# Minibinder substitutions on a TnsA-domain surface

The binder covers a surface made of an exposed strand, its neighbouring strands and loops, and one face of a helix, with hydrophobic side chains lying among basic ones. This surface belongs to a TnsA endonuclease N-terminal domain-containing protein from Burkholderiaceae. None of these binders has been made or assayed; all structures and binding effects are predictions.

Target sequence: MNNKYDAGDRVFAGQGKSHRPVRRVVRPTGAAFRGRFPSTKSDRPVSFESLLERDALLLFEFSPGVAAYREQPLFTFYRHGDRMRKYTPDFEVTFVDAGTRLIEVKPDYKLRDTEEVDRLTCLAEHFQRLGTDFQVLSETEIRRSPCLLGNLRL

Starting minibinder, 69 residues: QRRRLRELLVVAEGDIEPVLTFRRVPDRRRTKKSKEIEEELQEVFEDAFATGEMTAEAVAARSEAVLDQ

Structure prediction before any mutation:
Amino acid sequence: MNNKYDAGDRVFAGQGKSHRPVRRVVRPTGAAFRGRFPSTKSDRPVSFESLLERDALLLFEFSPGVAAYREQPLFTFYRHGDRMRKYTPDFEVTFVDAGTRLIEVKPDYKLRDTEEVDRLTCLAEHFQRLGTDFQVLSETEIRRSPCLLGNLRL
Amino acid sequence: QRRRLRELLVVAEGDIEPVLTFRRVPDRRRTKKSKEIEEELQEVFEDAFATGEMTAEAVAARSEAVLDQ
Repeated sequence: MNNKYDAGDRVFAGQGKSHRPVRRVVRPTGAAFRGRFPSTKSDRPVSFESLLERDALLLFEFSPGVAAYREQPLFTFYRHGDRMRKYTPDFEVTFVDAGTRLIEVKPDYKLRDTEEVDRLTCLAEHFQRLGTDFQVLSETEIRRSPCLLGNLRL
Repeated sequence: QRRRLRELLVVAEGDIEPVLTFRRVPDRRRTKKSKEIEEELQEVFEDAFATGEMTAEAVAARSEAVLDQ
């Protein structure tokens, strides 16, 4: 959200320590906030491509029911209208004593976009037919205050 | 790259959808070759969708050929 209001400037608090947050030109996309998150639940740092994704990683890291997680686990081909399209989920989450869930992180304004909701609905139906647990994790769910230490529910 | 992609190639009898999912190398580790494999796989599935004549077994065979390159 803040990037849209300050569109020409990449300087934000979430960037690496080599950058001062308020002094850089910002690209208009979440790509400006790419980084790697140090995780105790992964054997290597986990990549993120937006601040919202980073906040999702905090949710996974501090949820007691999450045993492991990683970025961009797979790609799949699904039917969308008259087309066959490729899709990669943002993350895969493995639960303690349970299976895995594929996660798509989405800003709230994208969930009000009818074309995006249609695509996500096709994806949900696709994964349901495959028997794969799939969840669209909204900005509201990720940022529910005070619950950055909240629980990703089974 | 090809071994990683094959780890997730699953063929289910009579249903094309289980063969549609592949393990992906994360973006920070992708190579030019892994991107080419993904694009070639997409062409296989687009052809299958466009013609409607390709069986799940034929899609799996073509997908395996791409992975074996």

The binder's second strand pairs with the target backbone from P73 to F77, and its first helix lies over target F75, F77 and M84. Each step makes one or more substitutions in the template, the best design so far.

## 1. Q42→Y

Binder Q42, in the first helix, rests against target F77. With tyrosine there, predicted binding is about the same, and the template stays. Y42 touches target F77 and K86, but the pose shifts and binder E17 loses its salt bridge to target R129, so gain and loss may cancel.

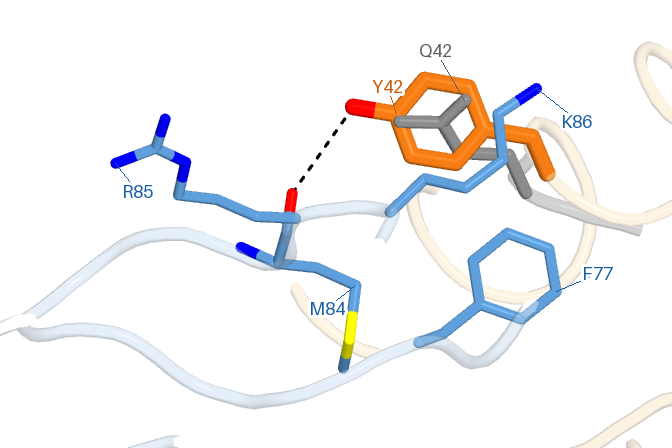
Q42→Y, with the old side chain in gray, the new one in orange, and target F77, M84, R85 and K86 in blue. These views use one predicted model apiece and draw its polar contacts as dashes; some don't hold up in repeat predictions, and the text doesn't count them.

## 2. E17→D, R24→E and F45→S

Binder loop residue E17 forms a salt bridge with target R129. R24, on the second strand, pairs with the backbone of target P73 and contacts L74, F75 and T88, while the binder's helical F45 meets target F77. The variant underperforms in silico and is dropped. No reliable pose emerges. A shorter acid, a reversed charge and a lost ring could each contribute.

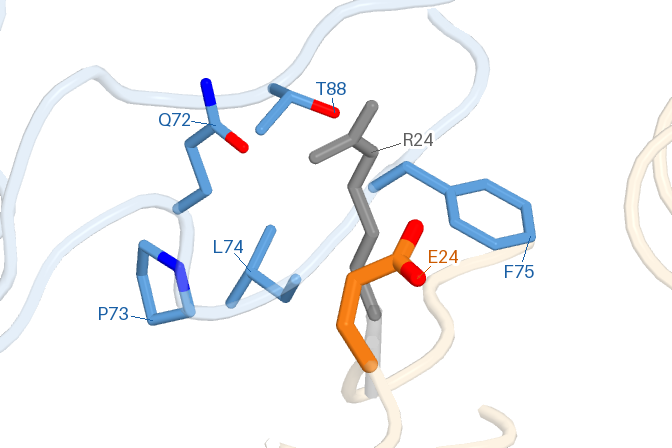
R24→E beside target Q72, P73, L74, F75 and T88.

## 3. L20→F

Binder L20, on the second strand, hydrogen-bonds through its backbone to target T76 and F77 and leans on F77. Predicted binding is stronger with phenylalanine, and this becomes the template.

F20 keeps only the bond to T76. The pose shifts: binder E17 gains a salt bridge to target R79, and binder T21 trades its hydrogen bond to target T76 for contact with L130. The benefit seems to come from this repositioning more than from the ring's own contacts.

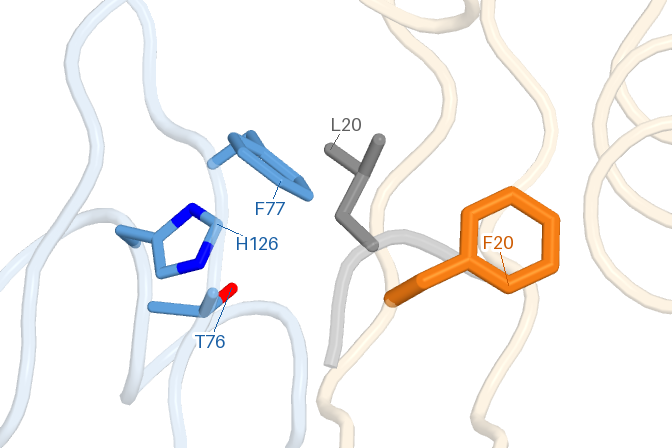
L20→F with target T76, F77 and H126.

## 4. F22→Y

Binder F22 pairs with the backbone of target F75 and sits against both F75 and F77. Adding a hydroxyl has a negative predicted effect, so F22 stays. The variant cannot be placed with confidence; possibly this aromatic patch offers the polar group no hydrogen-bond partner.

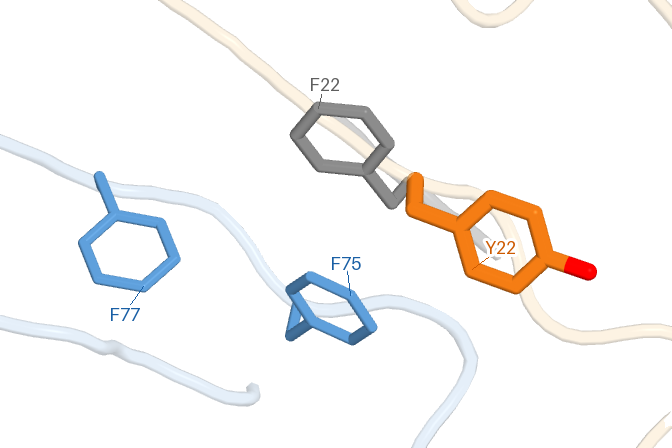
F22→Y next to target F75 and F77.

## 5. F49→L

In the first helix, binder F49 lies against target R79, D82, R83 and M84. Leucine underperforms in silico and is not kept. Its pose is uncertain, but a smaller, branched side chain may cover the methionine and the arginine stems less well than a flat ring.

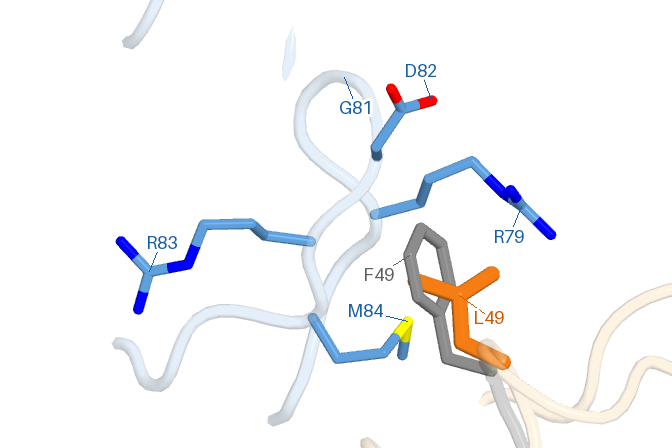
F49→L among target R79, D82, R83 and M84.

## 6. D27→N, R29→N and F45→W

Binder loop residue D27 hydrogen-bonds to target Q72 near the like-charged E49. Binder R29 is close to target R44, and binder F45 touches target F77 and M84. Predicted binding is far weaker, and the template is unchanged. There is no dependable pose. Removing like charges ought to ease repulsion, which casts suspicion on the bulky tryptophan, but the three effects cannot be separated.

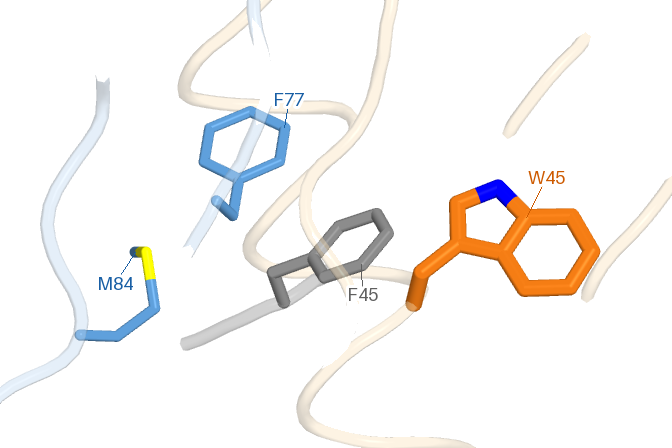
F45→W with target F77 and M84, the variant overlaid on the template's pose.

## 7. F22→M

Methionine replaces the binder ring that meets target F75 and F77. The predicted effect is strongly negative, and F22 is retained. No trustworthy pose results. Together with the tyrosine variant, this suggests that the site prefers a ring without a polar group, and that a flexible hydrophobic chain is not enough.

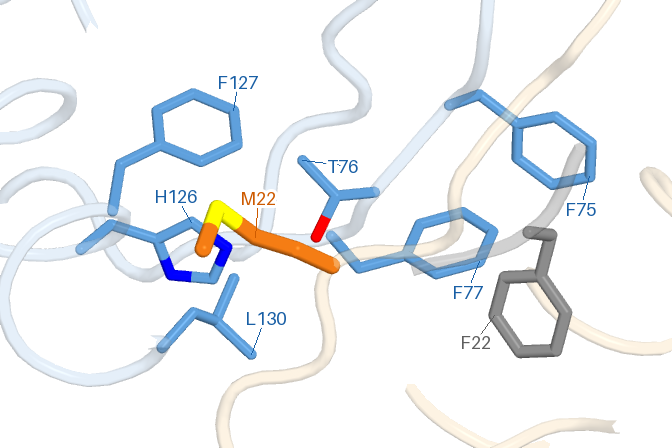
F22→M overlaid on the template's pose, with target F75, F77, H126, F127 and L130.

## 8. T21→L

Binder T21, on the second strand, touches target L74 and L130. Leucine outperforms it in silico and is carried forward. L21 keeps both contacts and reaches target T76 and F127. The larger, nonpolar side chain probably fills the hydrophobic space between the target's strand and helix more fully.

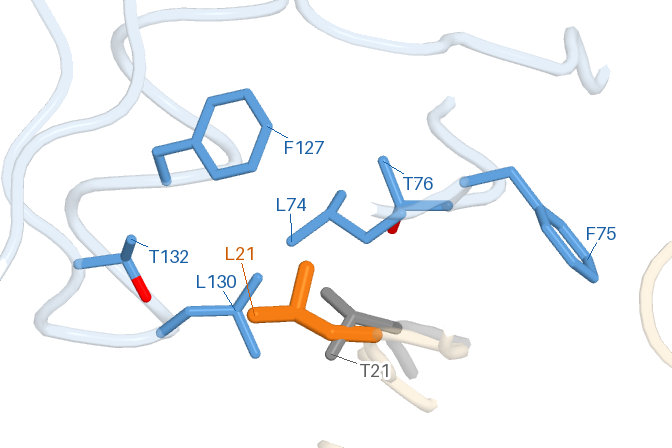
T21→L among target L74, T76, F127 and L130.

## 9. L9→Y, V19→K and F49→N

Binder strand residues L9 and V19 both touch target L130, and V19 also meets target H126. Binder F49 covers target R79, D82 and M84. The combination underperforms by a wide margin in silico and is discarded. Its placement is unresolved. Each substitution makes a hydrophobic contact more polar, a plausible cost, though none can be singled out.

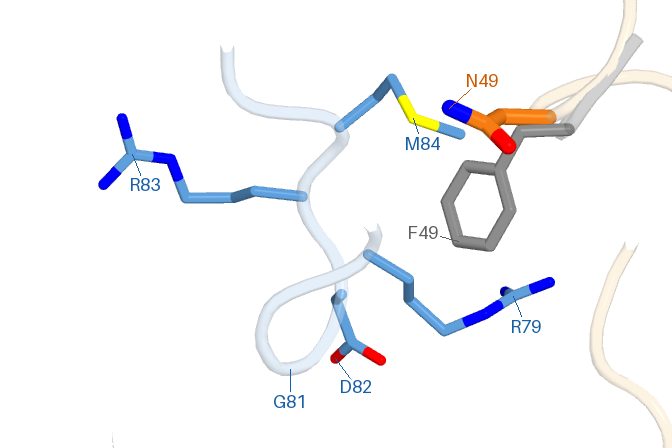
F49→N overlaid on the template's pose, near target R79, D82, R83 and M84.

## 10. R23→I

Binder R23, on the second strand, sits near another positive charge, target R70. With isoleucine, predicted binding is much weaker, so arginine remains. No credible pose is available, and the template's contacts do not explain the loss. A nearby like charge is evidently a poor guide to whether a residue is dispensable.

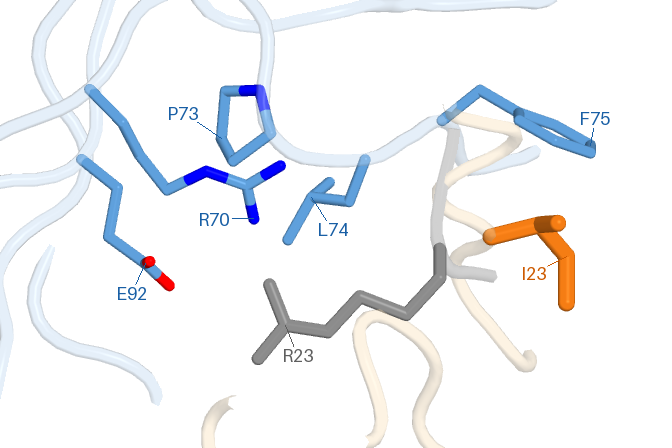
R23→I overlaid on the template's pose, with target R70, P73, L74 and E92.

## 11. R6→Y and D27→G

Binder R6, on the first strand, has no steady target contact, and binder D27 lies near acidic target E49. The predicted effect is large and positive, and both substitutions enter the template.

Y6 rests on target F75, and the G27 backbone hydrogen-bonds to target R44. Binder R24 gives up packing against target L74 and F75 and bonds to the backbone of E71 and Q72, while binder L21 loses target T76. Tyrosine likely extends the aromatic cluster, and glycine may remove repulsion and let the loop settle. Their separate shares are unknown.

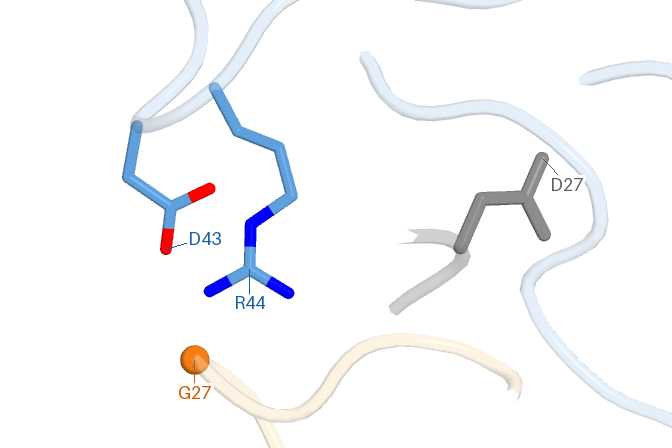
D27→G with target D43 and R44, the earlier binder overlaid on the variant's pose.

## 12. L9→Q

In this template, binder L9 on the first strand makes no lasting contact with the target. Glutamine leaves predicted binding essentially unchanged and is not adopted here. Q9 also finds no steady partner, which fits the neutral result, although binder R30 loses a hydrogen bond to target Q72.

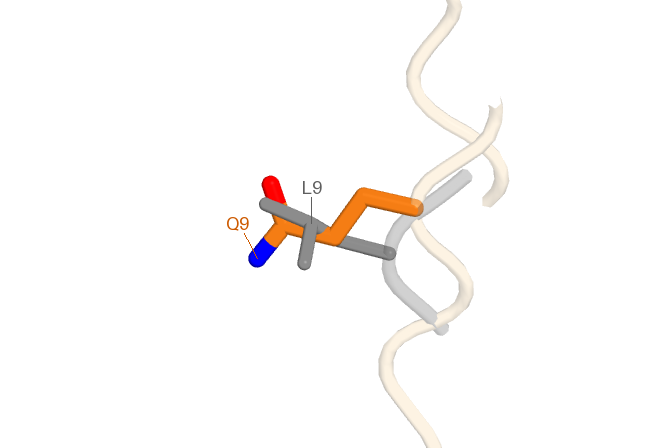
L9→Q, with no target residue close enough to be drawn.

## 13. V19→F

Binder V19 faces the target helix at H126, R129 and L130. Phenylalanine performs on a par with it in silico, and the template keeps valine. F19 adds target T76 and F127 but loses R129. The site appears to accommodate a larger hydrophobic group without rewarding it.

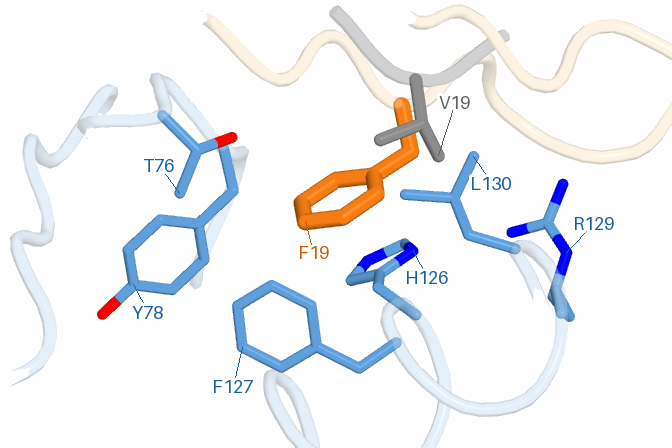
V19→F with target T76, H126, F127, R129 and L130.

## 14. L9→Q, I16→E and A58→S

Binder L9, loop residue I16 and second-helix residue A58 all lack steady target contacts. With the three replaced, predicted binding is stronger, and the variant becomes the template.

E16 lies against target R129 and forms a salt bridge with it, and binder E17 gains a backbone hydrogen bond to the same arginine. Q9 now bonds to the backbone of target L130, while S58 has no steady contact. New polar contacts along the target helix are the likely reason. Since L9→Q alone is neutral, it appears insufficient without the accompanying changes.

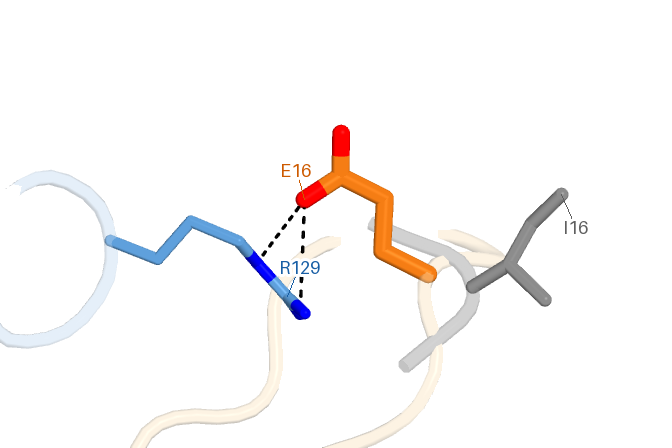
I16→E beside target R129.

## 15. V25→M

Binder V25, in the loop after the second strand, only grazes target R70. The predicted effect of methionine is neutral, and valine stays. M25 is just as marginal, so its extra length seems to find nothing to grip. Binder G27 loses its backbone bond to target R44 at no evident cost.

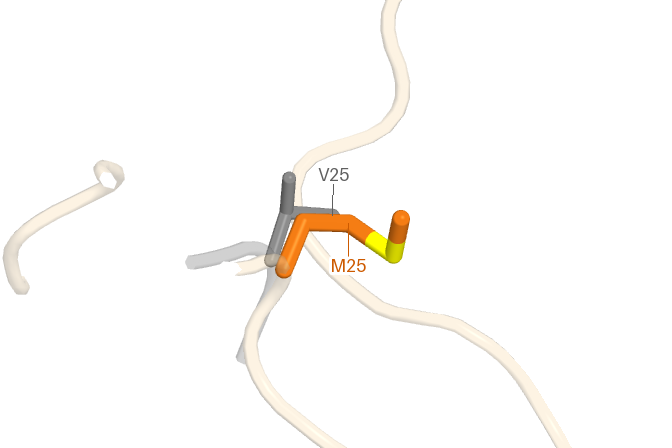
V25→M, with no target residue near enough to appear.

## 16. E16→D and F45→N

Binder E16 pairs with target R129, and binder F45 presses on target F77. Predicted binding is far weaker after these substitutions, and neither is kept.

D16 has no steady contact, and the hydrogen bonds from binder Q9 and E17 to the target helix disappear, as does the contact of binder V19 with R129. N45 still touches F77. Aspartate may be too short for the salt bridge, and a small amide is probably a poor partner for an aromatic ring. Either or both could account for the drop.

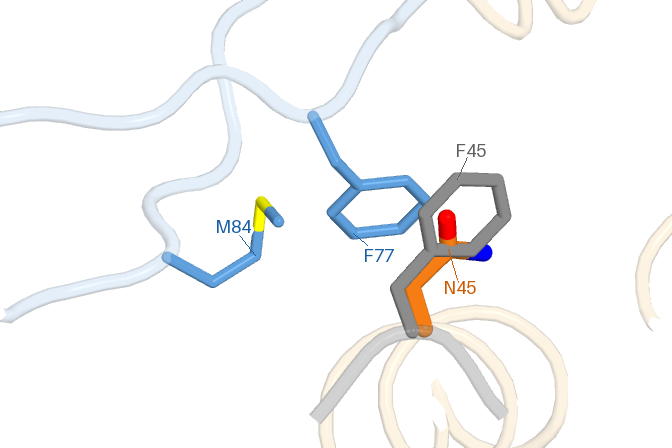
F45→N with target F77 and M84.

## 17. R24→Q, Q42→D and M54→Q

Binder R24 hydrogen-bonds along target R70 to P73, binder Q42 touches target F77, and binder loop residue M54 brushes target M84. The variant underperforms in silico, leaving the template as it is.

Q24 keeps the backbone bonds to R70 and P73 but loses those to target E71 and Q72. D42 exchanges F77 for a salt bridge with target K86, and Q54 has no steady contact. Binder Q9 and E17 also lose their hydrogen bonds to the target helix. The new salt bridge apparently cannot offset these losses.

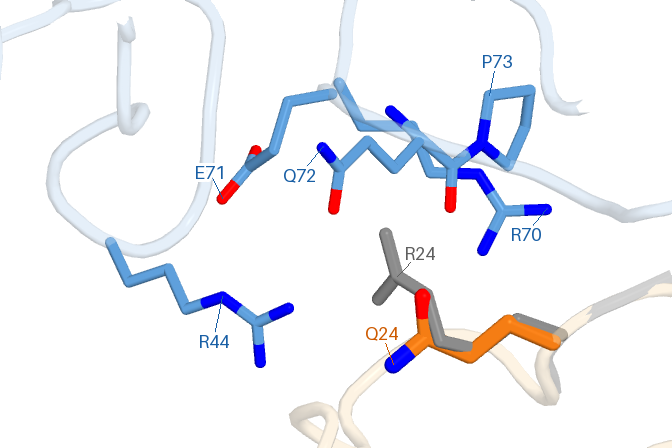
R24→Q with target R44, R70, E71, Q72 and P73.

## 18. E16→L and L41→A

Binder E16 holds its salt bridge to target R129, while binder L41, in the first helix, contacts target F75 and F77. Predicted binding is about level, and the template stands. L16 still lies against R129, A41 still touches both rings, and binder E46 gains contact with target M84. Packing may stand in for the salt bridge, though the two substitutions could also offset each other.

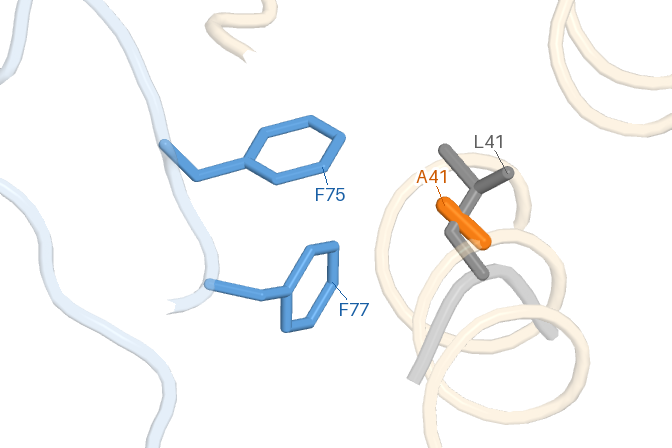
L41→A against target F75 and F77.

## The final design and what the target favors

The best design is the template from step 14, whose predicted binding is far stronger than that of the start. It carries R6→Y, L9→Q, I16→E, L20→F, T21→L, D27→G and A58→S.

Final sequence: QRRRLYELQVVAEGDEEPVFLFRRVPGRRRTKKSKEIEEELQEVFEDAFATGEMTAESVAARSEAVLDQ

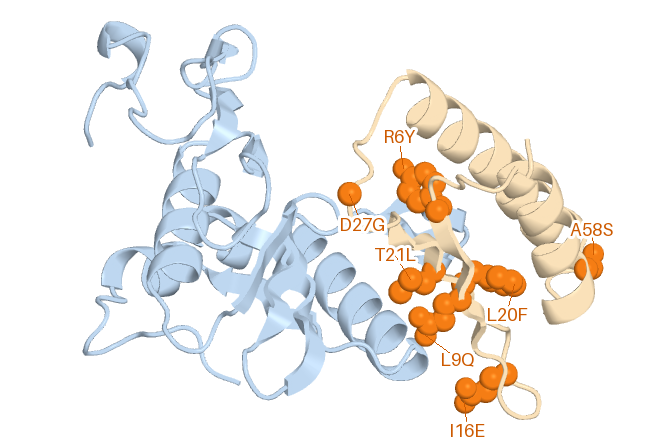
The whole final complex, with the target in pale blue, the binder in pale orange and the side chains that differ from the start as orange spheres.

The predictions favor a binder that pairs a strand with the target's exposed backbone and surrounds target F75 and F77 with hydrophobic side chains. Phenylalanine is the best residue tried at binder positions 22 and 45, and at 49, which covers target M84. The evidence for F45 comes only from combined substitutions. Binder Y6 joins the aromatic cluster and is favored together with G27, while F20 seems to help by adjusting the pose.

Toward the target helix, the models favor leucine at binder position 21 and accept valine or phenylalanine at 19. Position 16 appears to need enough reach to meet target R129, as glutamate and leucine have, and binder E17 offers an acid to target R79. Arginine is worth keeping at binder position 24, for its bonds to the target backbone, and at 23, which forms a salt bridge with target E92 in the final model.

Binder positions 25, 41 and 42 show some tolerance. The predictions argue against replacing the phenylalanines at 22, 45 and 49, making several hydrophobic contacts polar at once, or removing an arginine merely because another positive charge is near.